# Fitting a nanobody to a THAP4-like β-barrel

A site built from β-strands and loops poses a mixed chemical problem. Hydrophobic side chains lie among charged groups and exposed backbone, and a binder must cover the former without leaving the latter stripped of water and unpaired. The target here was a THAP4-like heme-binding β-barrel domain-containing protein from Actinomycetes, possibly a single domain of it. All structures and effects on binding were computed, and none was tested experimentally.

Target sequence: MALSDLDFFIGAWKAEGRFHDTPFGAGKPIEMVITGTREEREHWTMVRTEELATEQNPDPLTARYIWGYDEQAGEFTAEWFDGNGGRATQRSKGWEGDKLVFEGTITMGGHSLPLRDSFTRLADDRYYHIGETDLGNGWITVDDETATRS

Starting nanobody: QVQLQESGGGLVQPGSSLRLSCAASGFTFSDYYMHWVRQAPGKGPEWVSSINGSGGTTNYATSVKGRFSISRDNPSKTLYLQMNSLRPEDSAVYYCAASGFDPNSRSGLFPDYRGQGTQVTVSS

Predicted starting complex, target first:
């Protein structure tokens, strides 16, 4: 198991989906461009997400995953951050079939919540993603998107 | 210094109405999304309703839609929740919260400010 197991995400993608209702606001549809690159002498996979400005999403946000591989632990690592100062740290045991799950915590302003990101490979050129958190009584969906290779 | 102070809670019978208020200070109120969130003992927080900065867009949890109405008065920096046809399952501490970011982002899981809450108890 090695960082090359994540090569599926390298390239350019377009995605459509939504943010869902949470205790803090109603959901909205989102469209985004996603770019996966291998960086820093091939030690890191960078995945940048860029929301498109639309009538239903007039203040688009950007975010970035930095994925690595921890050889001693035999696990993938993820750092995530966005344009609003949110941060997350996650780990994954890798692909189980066509499903890849990163789980850890999201932090902002000194507060932390669980965060789980699941990727399902639907085809060589298509995947489905769900982001989830747990506010104290079970996992809820925060966002989901279907991505298609550009 | 930011303050959010809720008021208007109390003990009422099923079918009653209550109006909650939240007085805000220390930030530009009209720039912020405002929310009502409630929490019953032993449960996680539950989103109730949200309103955008201008007051033009409102949203409600399915469990309260048609019974509750959120509003704001930007000149007085006050948020309201009109609660009609109250049920025992509406019993909770009600908090107002403020978000300066679009709450429909992952960082929006963390409102910038939250009040101390006001207790609403609905029992026969």
């Amino acid at each position: 198991m090695a960082l090359s197991d994540l090569d599926f995400f390298i390239g350019a993608w377009k995605a459509e989906g939504r943010f869902h209702d949470t205790p803090f606001g109603a959901g909205k549809p989102i469209e985004m461009v996603i770019t996966g690159t291998r960086e820093e002498r091939e030690h890191w996979t960078m995945v940048r997400t860029e929301e498109l400005a639309t009538e239903q999403n007039p203040d688009p946000l950007t975010a970035r995953y930095i994925w690595g591989y921890d050889e001693q632990a035999g696990e993938f690592t993820a750092e995530w951050f966005d344009g609003n100062g949110g941060r997350a740290t996650q780990r994954s045991k890798g692909w189980e079939g066509d499903k890849l799950v990163f789980e850890g915590t999201i932090t902002m302003g000194g507060h932390s919540l669980p965060l789980r990101d699941s990727f399902t490979r639907l085809a060589d050129d298509r995947y489905y993603h769900i982001g989830e958190t747990d506010l104290g009584n079970g996992w809820i969906t925060v966002d989901d998107e279907t991505a298609t290779r550009s | 210094q930011v303050q959010l102070q809720e008021s208007g809670g109390g003990l009422v019978q099923p079918g009653s109405s209550l109006r909650l208020s939240c007085a805000a200070s220390g930030f530009t109120f009209s720039d912020y999304y405002m929310h009502w969130v409630r929490q019953a003992p032993g449960k996680g927080p539950e989103w109730v309703s949200s309103i955008n900065g201008s007051g033009g867009t409102t949203n409600y949890a399915t469990s309260v839609k048609g019974r509750f109405s959120i509003s704001r008065d930007n000149p007085s920096k006050t948020l309201y929740l009109q609660m009609n046809s109250l049920r025992p399952e509406d019993s909770a501490v009600y908090y107002c919260a403020a978000s300066g970011f679009d709450p429909n982002s992952r960082s929006g899981l963390f409102p910038d400010y939250r009040g101390q809450g006001t207790q609403v108890t609905v029992s026969s």

Numbering runs sequentially along each chain and follows no antibody scheme. Each variant was made from the best design so far, called the parent sequence, and compared with it.

## 1. R106F

R106F seemed to hurt predicted binding. In the binder's CDR3, Arg106 had formed salt bridges with target Asp117 and Asp143, hydrogen-bonded to Tyr65 and His129, and rested against Trp80. Phenylalanine offers neither charge nor hydrogen-bond donors, which may explain why the variant could not be placed reliably on the target.

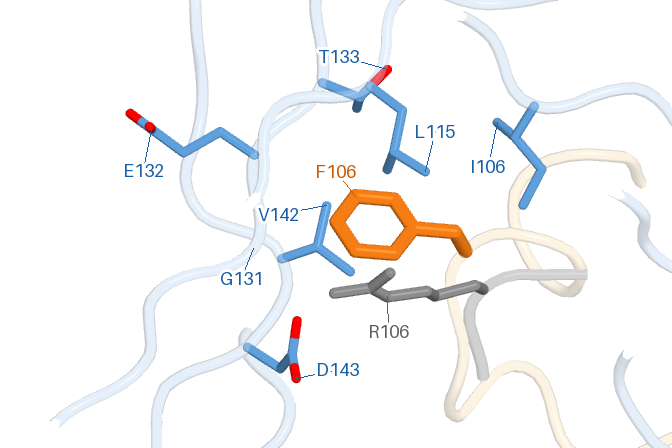
R106F is shown with the old side chain gray, the new one orange, and target residues including Ile106, Leu115 and Asp143 blue. These views use one predicted model apiece and draw its polar contacts as dashes; the text follows the consensus of the predictions, so the two can differ.

## 2. H35N/R106V

For modeled binding, H35N/R106V was detrimental. His35 in CDR1 had touched target Phe24 and hydrogen-bonded to its backbone, while Arg106 had paired with the target's aspartates. No dependable binding arrangement emerged. The lost salt bridges were a plausible cause, but the two mutations could not be judged separately.

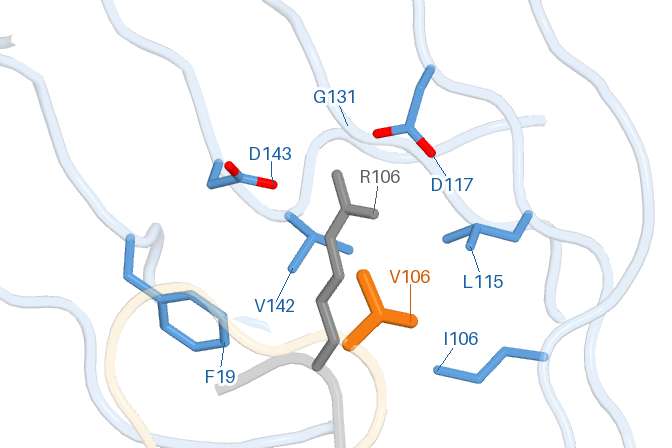
R106V is shown near target Phe19, Asp117 and Asp143.

## 3. L109V

The model suggested that L109V hindered recognition of the target. Leu109 in CDR3 had nestled among target Thr22, Leu113, Thr133 and Val142. With valine, the binder's placement became uncertain, perhaps because the shorter side chain could not span this largely nonpolar patch.

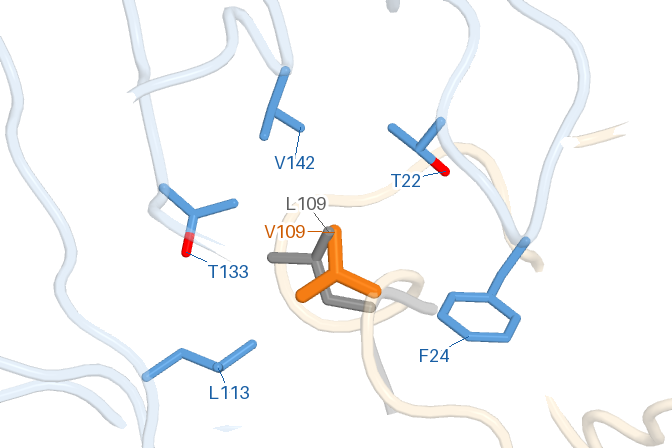
L109V is shown among target Thr22, Phe24, Leu113, Thr133 and Val142.

## 4. S105I/R106Y

The S105I/R106Y variant was predicted to bind worse. Binder Ser105 had only grazed target Phe19, Leu61 and Asn84, and the variant gave no trustworthy contacts for comparison. Tyrosine can donate a hydrogen bond but cannot replace the salt bridges of Arg106. Isoleucine's bulk may also have contributed.

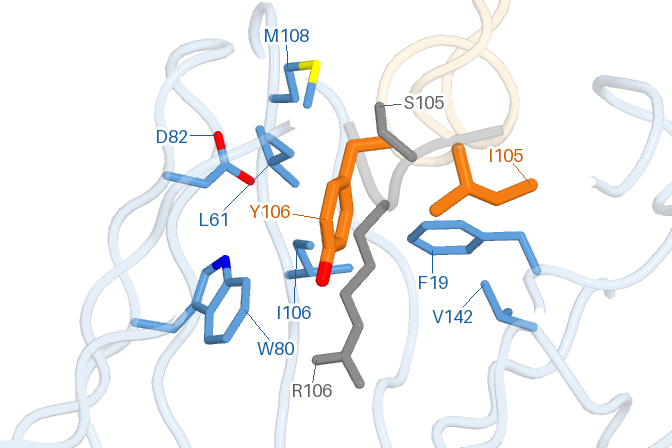
S105I/R106Y is shown near target Phe19, Leu61, Trp80 and Asp82.

## 5. L109T

L109T appeared to weaken computed binding, and the complex was again poorly defined. Threonine shares valine's short, branched shape and adds a hydroxyl. Together, the two variants suggested that the patch around target Leu113 and Val142 needed leucine's nonpolar reach.

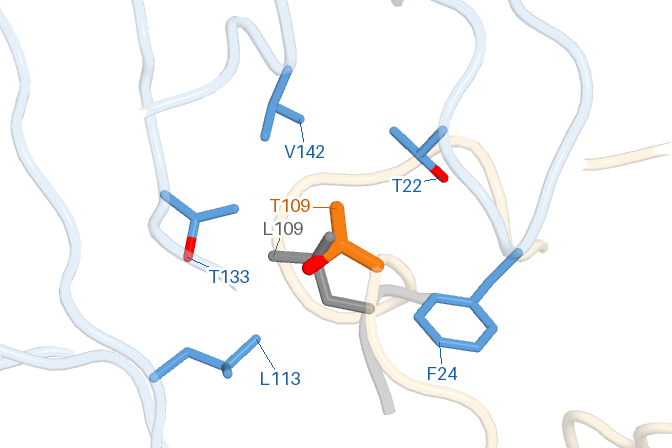
L109T is shown among target Thr22, Phe24, Leu113, Thr133 and Val142.

## 6. P103G

As far as predicted binding went, P103G was beneficial, and it replaced the starting design as the parent sequence. Pro103 in CDR3 had leaned on target Gly25, whereas glycine only brushed that loop and Phe19.

The binder also shifted. Framework Glu46 met target Gly136, Trp47 formed a backbone-to-backbone hydrogen bond with target Leu135, and Ser50 bonded to the backbone of target Pro23. In exchange, His35 lost its hydrogen bond to target Phe24, and Trp47 left target Thr22 and Gly25. Removing proline's ring may have freed CDR3 to allow this new seating.

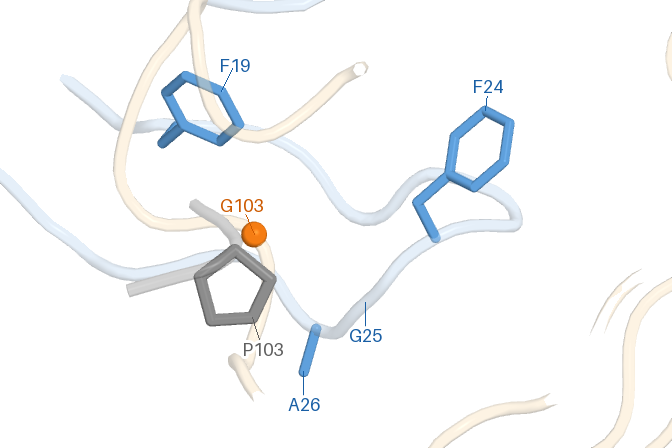
P103G is shown beside target Phe19, Phe24, Gly25 and Ala26.

## 7. N104K

The model suggested that N104K left recognition about the same, and it was not kept. Asn104 in CDR3 had lain against target Lys28 and hydrogen-bonded to it through its own backbone. Lysine merely skimmed Lys28 and Asn84, and binder Leu109 lost contact with target Leu113. The contacts did not explain why these losses cost so little.

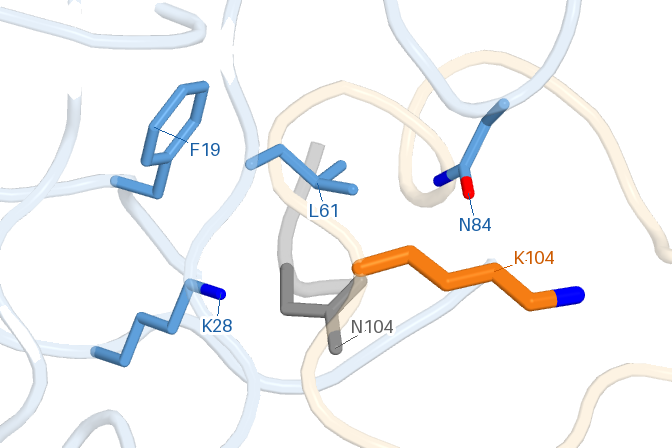
N104K is shown near target Phe19, Lys28, Leu61 and Asn84.

## 8. D102G/N104Q

The D102G/N104Q variant bound better in the model and became the parent sequence. Binder Asp102 had scarcely reached target Ala26, but Gly102 made a backbone-to-backbone hydrogen bond with target Phe24. Gln104 kept the interactions with target Lys28 and added hydrogen bonds to the backbone of Ala26 and Gly27. Binder Tyr33 gained contact with target Phe24 as binder Pro111 lost it.

Glycine's flexibility and glutamine's extra methylene may both have helped the loops meet, but neither mutation was tested alone.

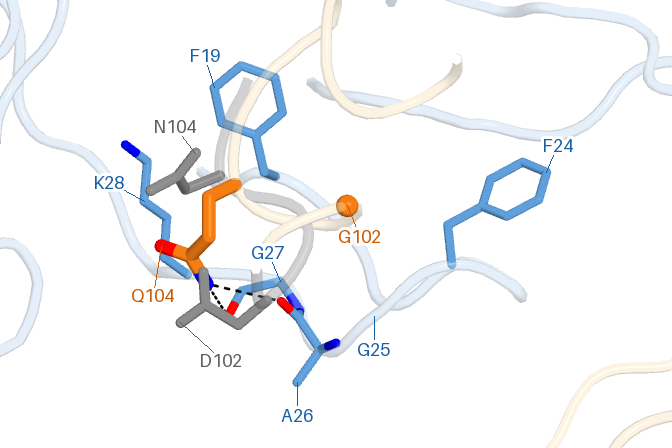
D102G/N104Q is shown along target Phe24, Gly25, Ala26, Gly27 and Lys28.

## 9. Q104Y

Q104Y seemed to hurt modeled binding. Tyrosine lay against target Gly27 and Lys28 and kept the backbone bond to Lys28, but glutamine's hydrogen bonds to Ala26 and Gly27 were gone. Binder Tyr33 and Gly102 also lost their interactions with target Phe24. This exposed backbone apparently suited an amide better than a ring.

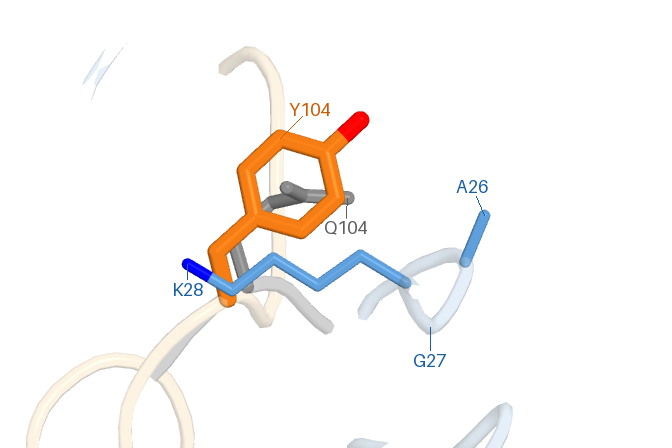
Q104Y is shown beside target Ala26, Gly27 and Lys28.

## 10. H35M/Q104K

For predicted binding, H35M/Q104K was strongly detrimental. Met35 touched target Phe24 as histidine had. Lys104 gave up glutamine's hydrogen bonds for glancing contacts, and a new bond from binder Ser107 to target Asp82 did not compensate. Lysine had been tolerated in place of asparagine, so glutamine may simply have had more to lose, although Met35 could have shared the blame.

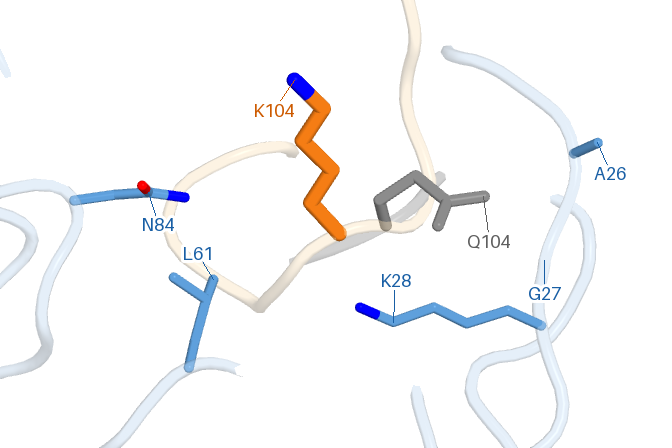
Q104K is shown near target Ala26, Gly27, Lys28, Leu61 and Asn84.

## 11. Y33T

The model indicated that Y33T impaired recognition. Tyr33 in CDR1 had covered target Phe24 and Gly25, while threonine, probably too short, made no lasting contact. Binder Gly102 lost its bond to target Phe24, and Ser50 its packing against target Pro23. Gln104 gained contacts with target Phe19 and Thr22 but released the Ala26 backbone.

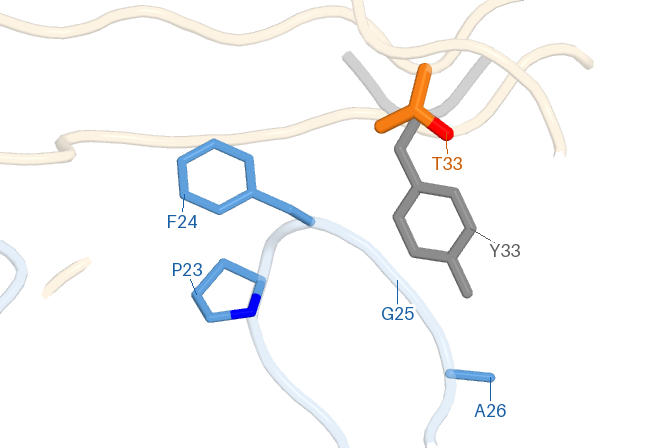
Y33T is shown beside target Pro23, Phe24, Gly25 and Ala26.

## 12. S50G

The S50G variant was predicted to bind far worse. Ser50 in CDR2 had sat against target Pro23 and hydrogen-bonded to its backbone. Glycine did neither, and the bond from binder Gly102 to target Phe24 also disappeared. The small hydroxyl probably helped hold the target loop in register.

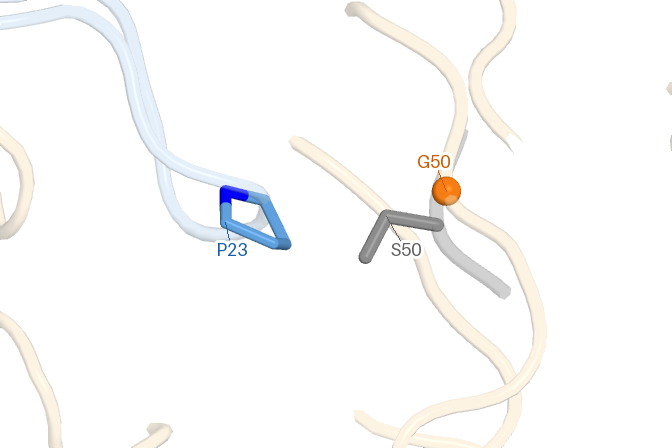
S50G is shown next to target Pro23.

## 13. R106D

R106D appeared to damage computed binding severely, leaving no credible placement for the binder. Arg106 had paired with target Asp117 and Asp143. Aspartate is shorter and oppositely charged, so it probably turned that attraction into repulsion.

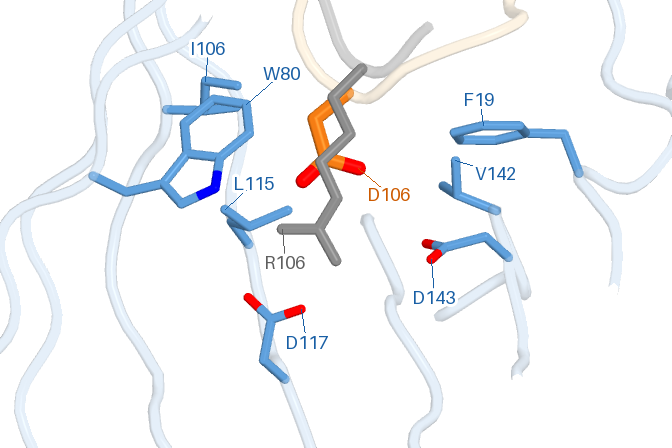
R106D is shown near target Trp80, Asp117 and Asp143.

## 14. G108F

As far as modeled binding went, G108F was highly detrimental. Like glycine, phenylalanine at this CDR3 position made only marginal contact with target Phe24. Binder Gln104 gained packing against target Phe19, Gly25 and Ala26 but lost its bond to Gly27, and binder Gly102 lost its bond to target Phe24. The harm was probably indirect, through a change in CDR3's shape.

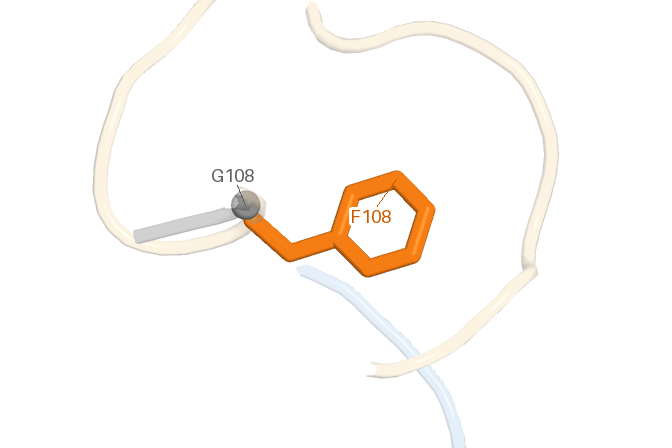
G108F is shown with no target residue close enough to draw.

## 15. F101N

The model suggested that F101N enhanced recognition, and it was carried into the parent sequence. Phe101 in CDR3 had touched target Asn84 and Met108 in the starting design, but by now it had no persistent target contact, and neither did asparagine. The contacts therefore did not explain the gain. One possibility is that a polar residue suited the loop better than an unengaged ring.

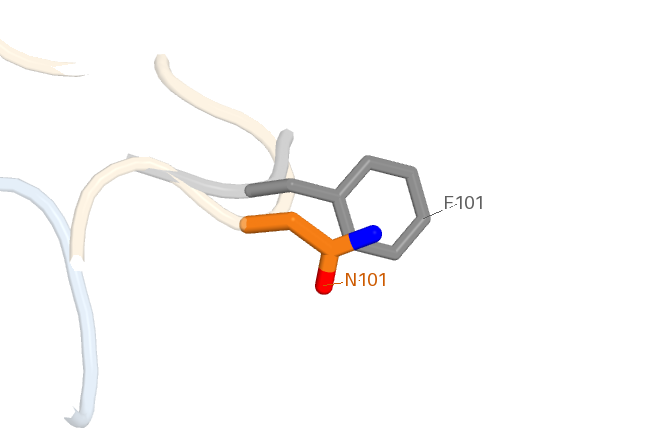
F101N is shown without target residues, none being near enough to draw.

## 16. R106S

The R106S variant was expected to bind worse and was not kept. Serine lost arginine's salt bridges and hydrogen bonds, making only faint contact with target residues such as Asp82 and Val142. The binder shifted: Val37 and Ser99 engaged target Phe24 and Gly108 bonded to target Thr22, while Tyr33 left that loop and Trp47 lost its packing against target Leu135. The new contacts apparently could not replace the arginine anchor.

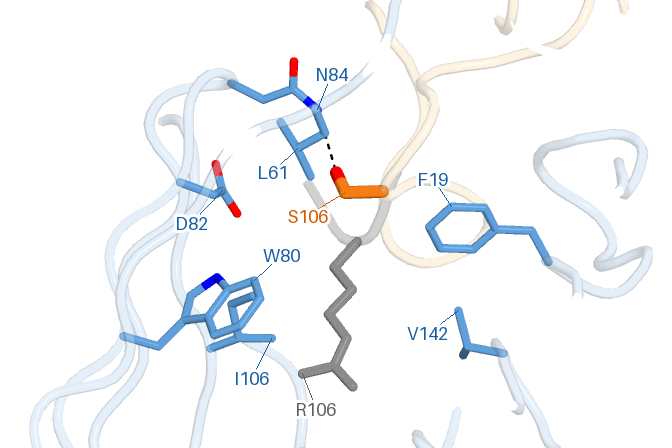
R106S is shown near target Phe19, Trp80, Asp82 and Val142.

## The resulting design

The best design was variant 15, which carried F101N/D102G/P103G/N104Q. It was predicted to bind far better than the starting nanobody, with a confidently modeled interface.

Final sequence: QVQLQESGGGLVQPGSSLRLSCAASGFTFSDYYMHWVRQAPGKGPEWVSSINGSGGTTNYATSVKGRFSISRDNPSKTLYLQMNSLRPEDSAVYYCAASGNGGQSRSGLFPDYRGQGTQVTVSS

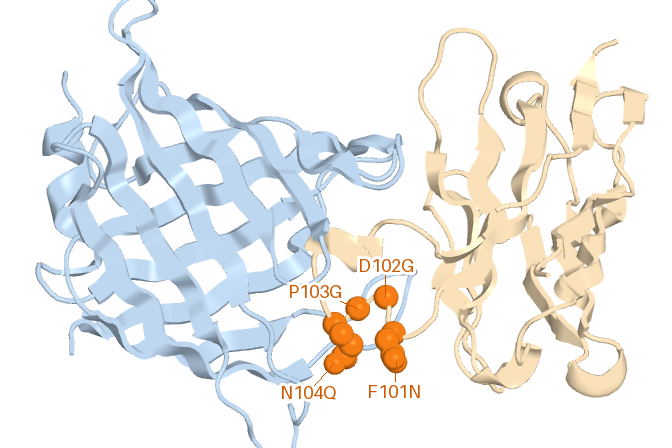
The final complex is shown with the target pale blue, the binder pale orange, and side chains that differ from the start as orange spheres.

## What this target wants from a binder

On the barrel strands, the predictions favored a long cation and a hydrophobic side chain with enough reach. Binder Arg106 paired with target Asp117 and Asp143, and Leu109 met target Leu113, Thr133 and Val142. Binder Ser107 and Phe110 added contacts around target Met108, and framework Glu46 and Trp47 held the loop around target Gly136, though none of these was varied.

Along the target loop from Pro23 to Lys28, the predictions favored backbone recognition, with a hydroxyl at binder position 50, a long amide at 104 and an aromatic cover at 33. Glycines at 102 and 103 suited this fit, and every variant that lost the bond from Gly102 to target Phe24 fared worse. Asparagine was preferred to phenylalanine at binder position 101, for unclear reasons.

The predictions argued against replacing the binder's Arg106, especially with an acid, shortening Leu109 or Tyr33, removing the Ser50 side chain, or placing an aromatic ring at 104 or 108.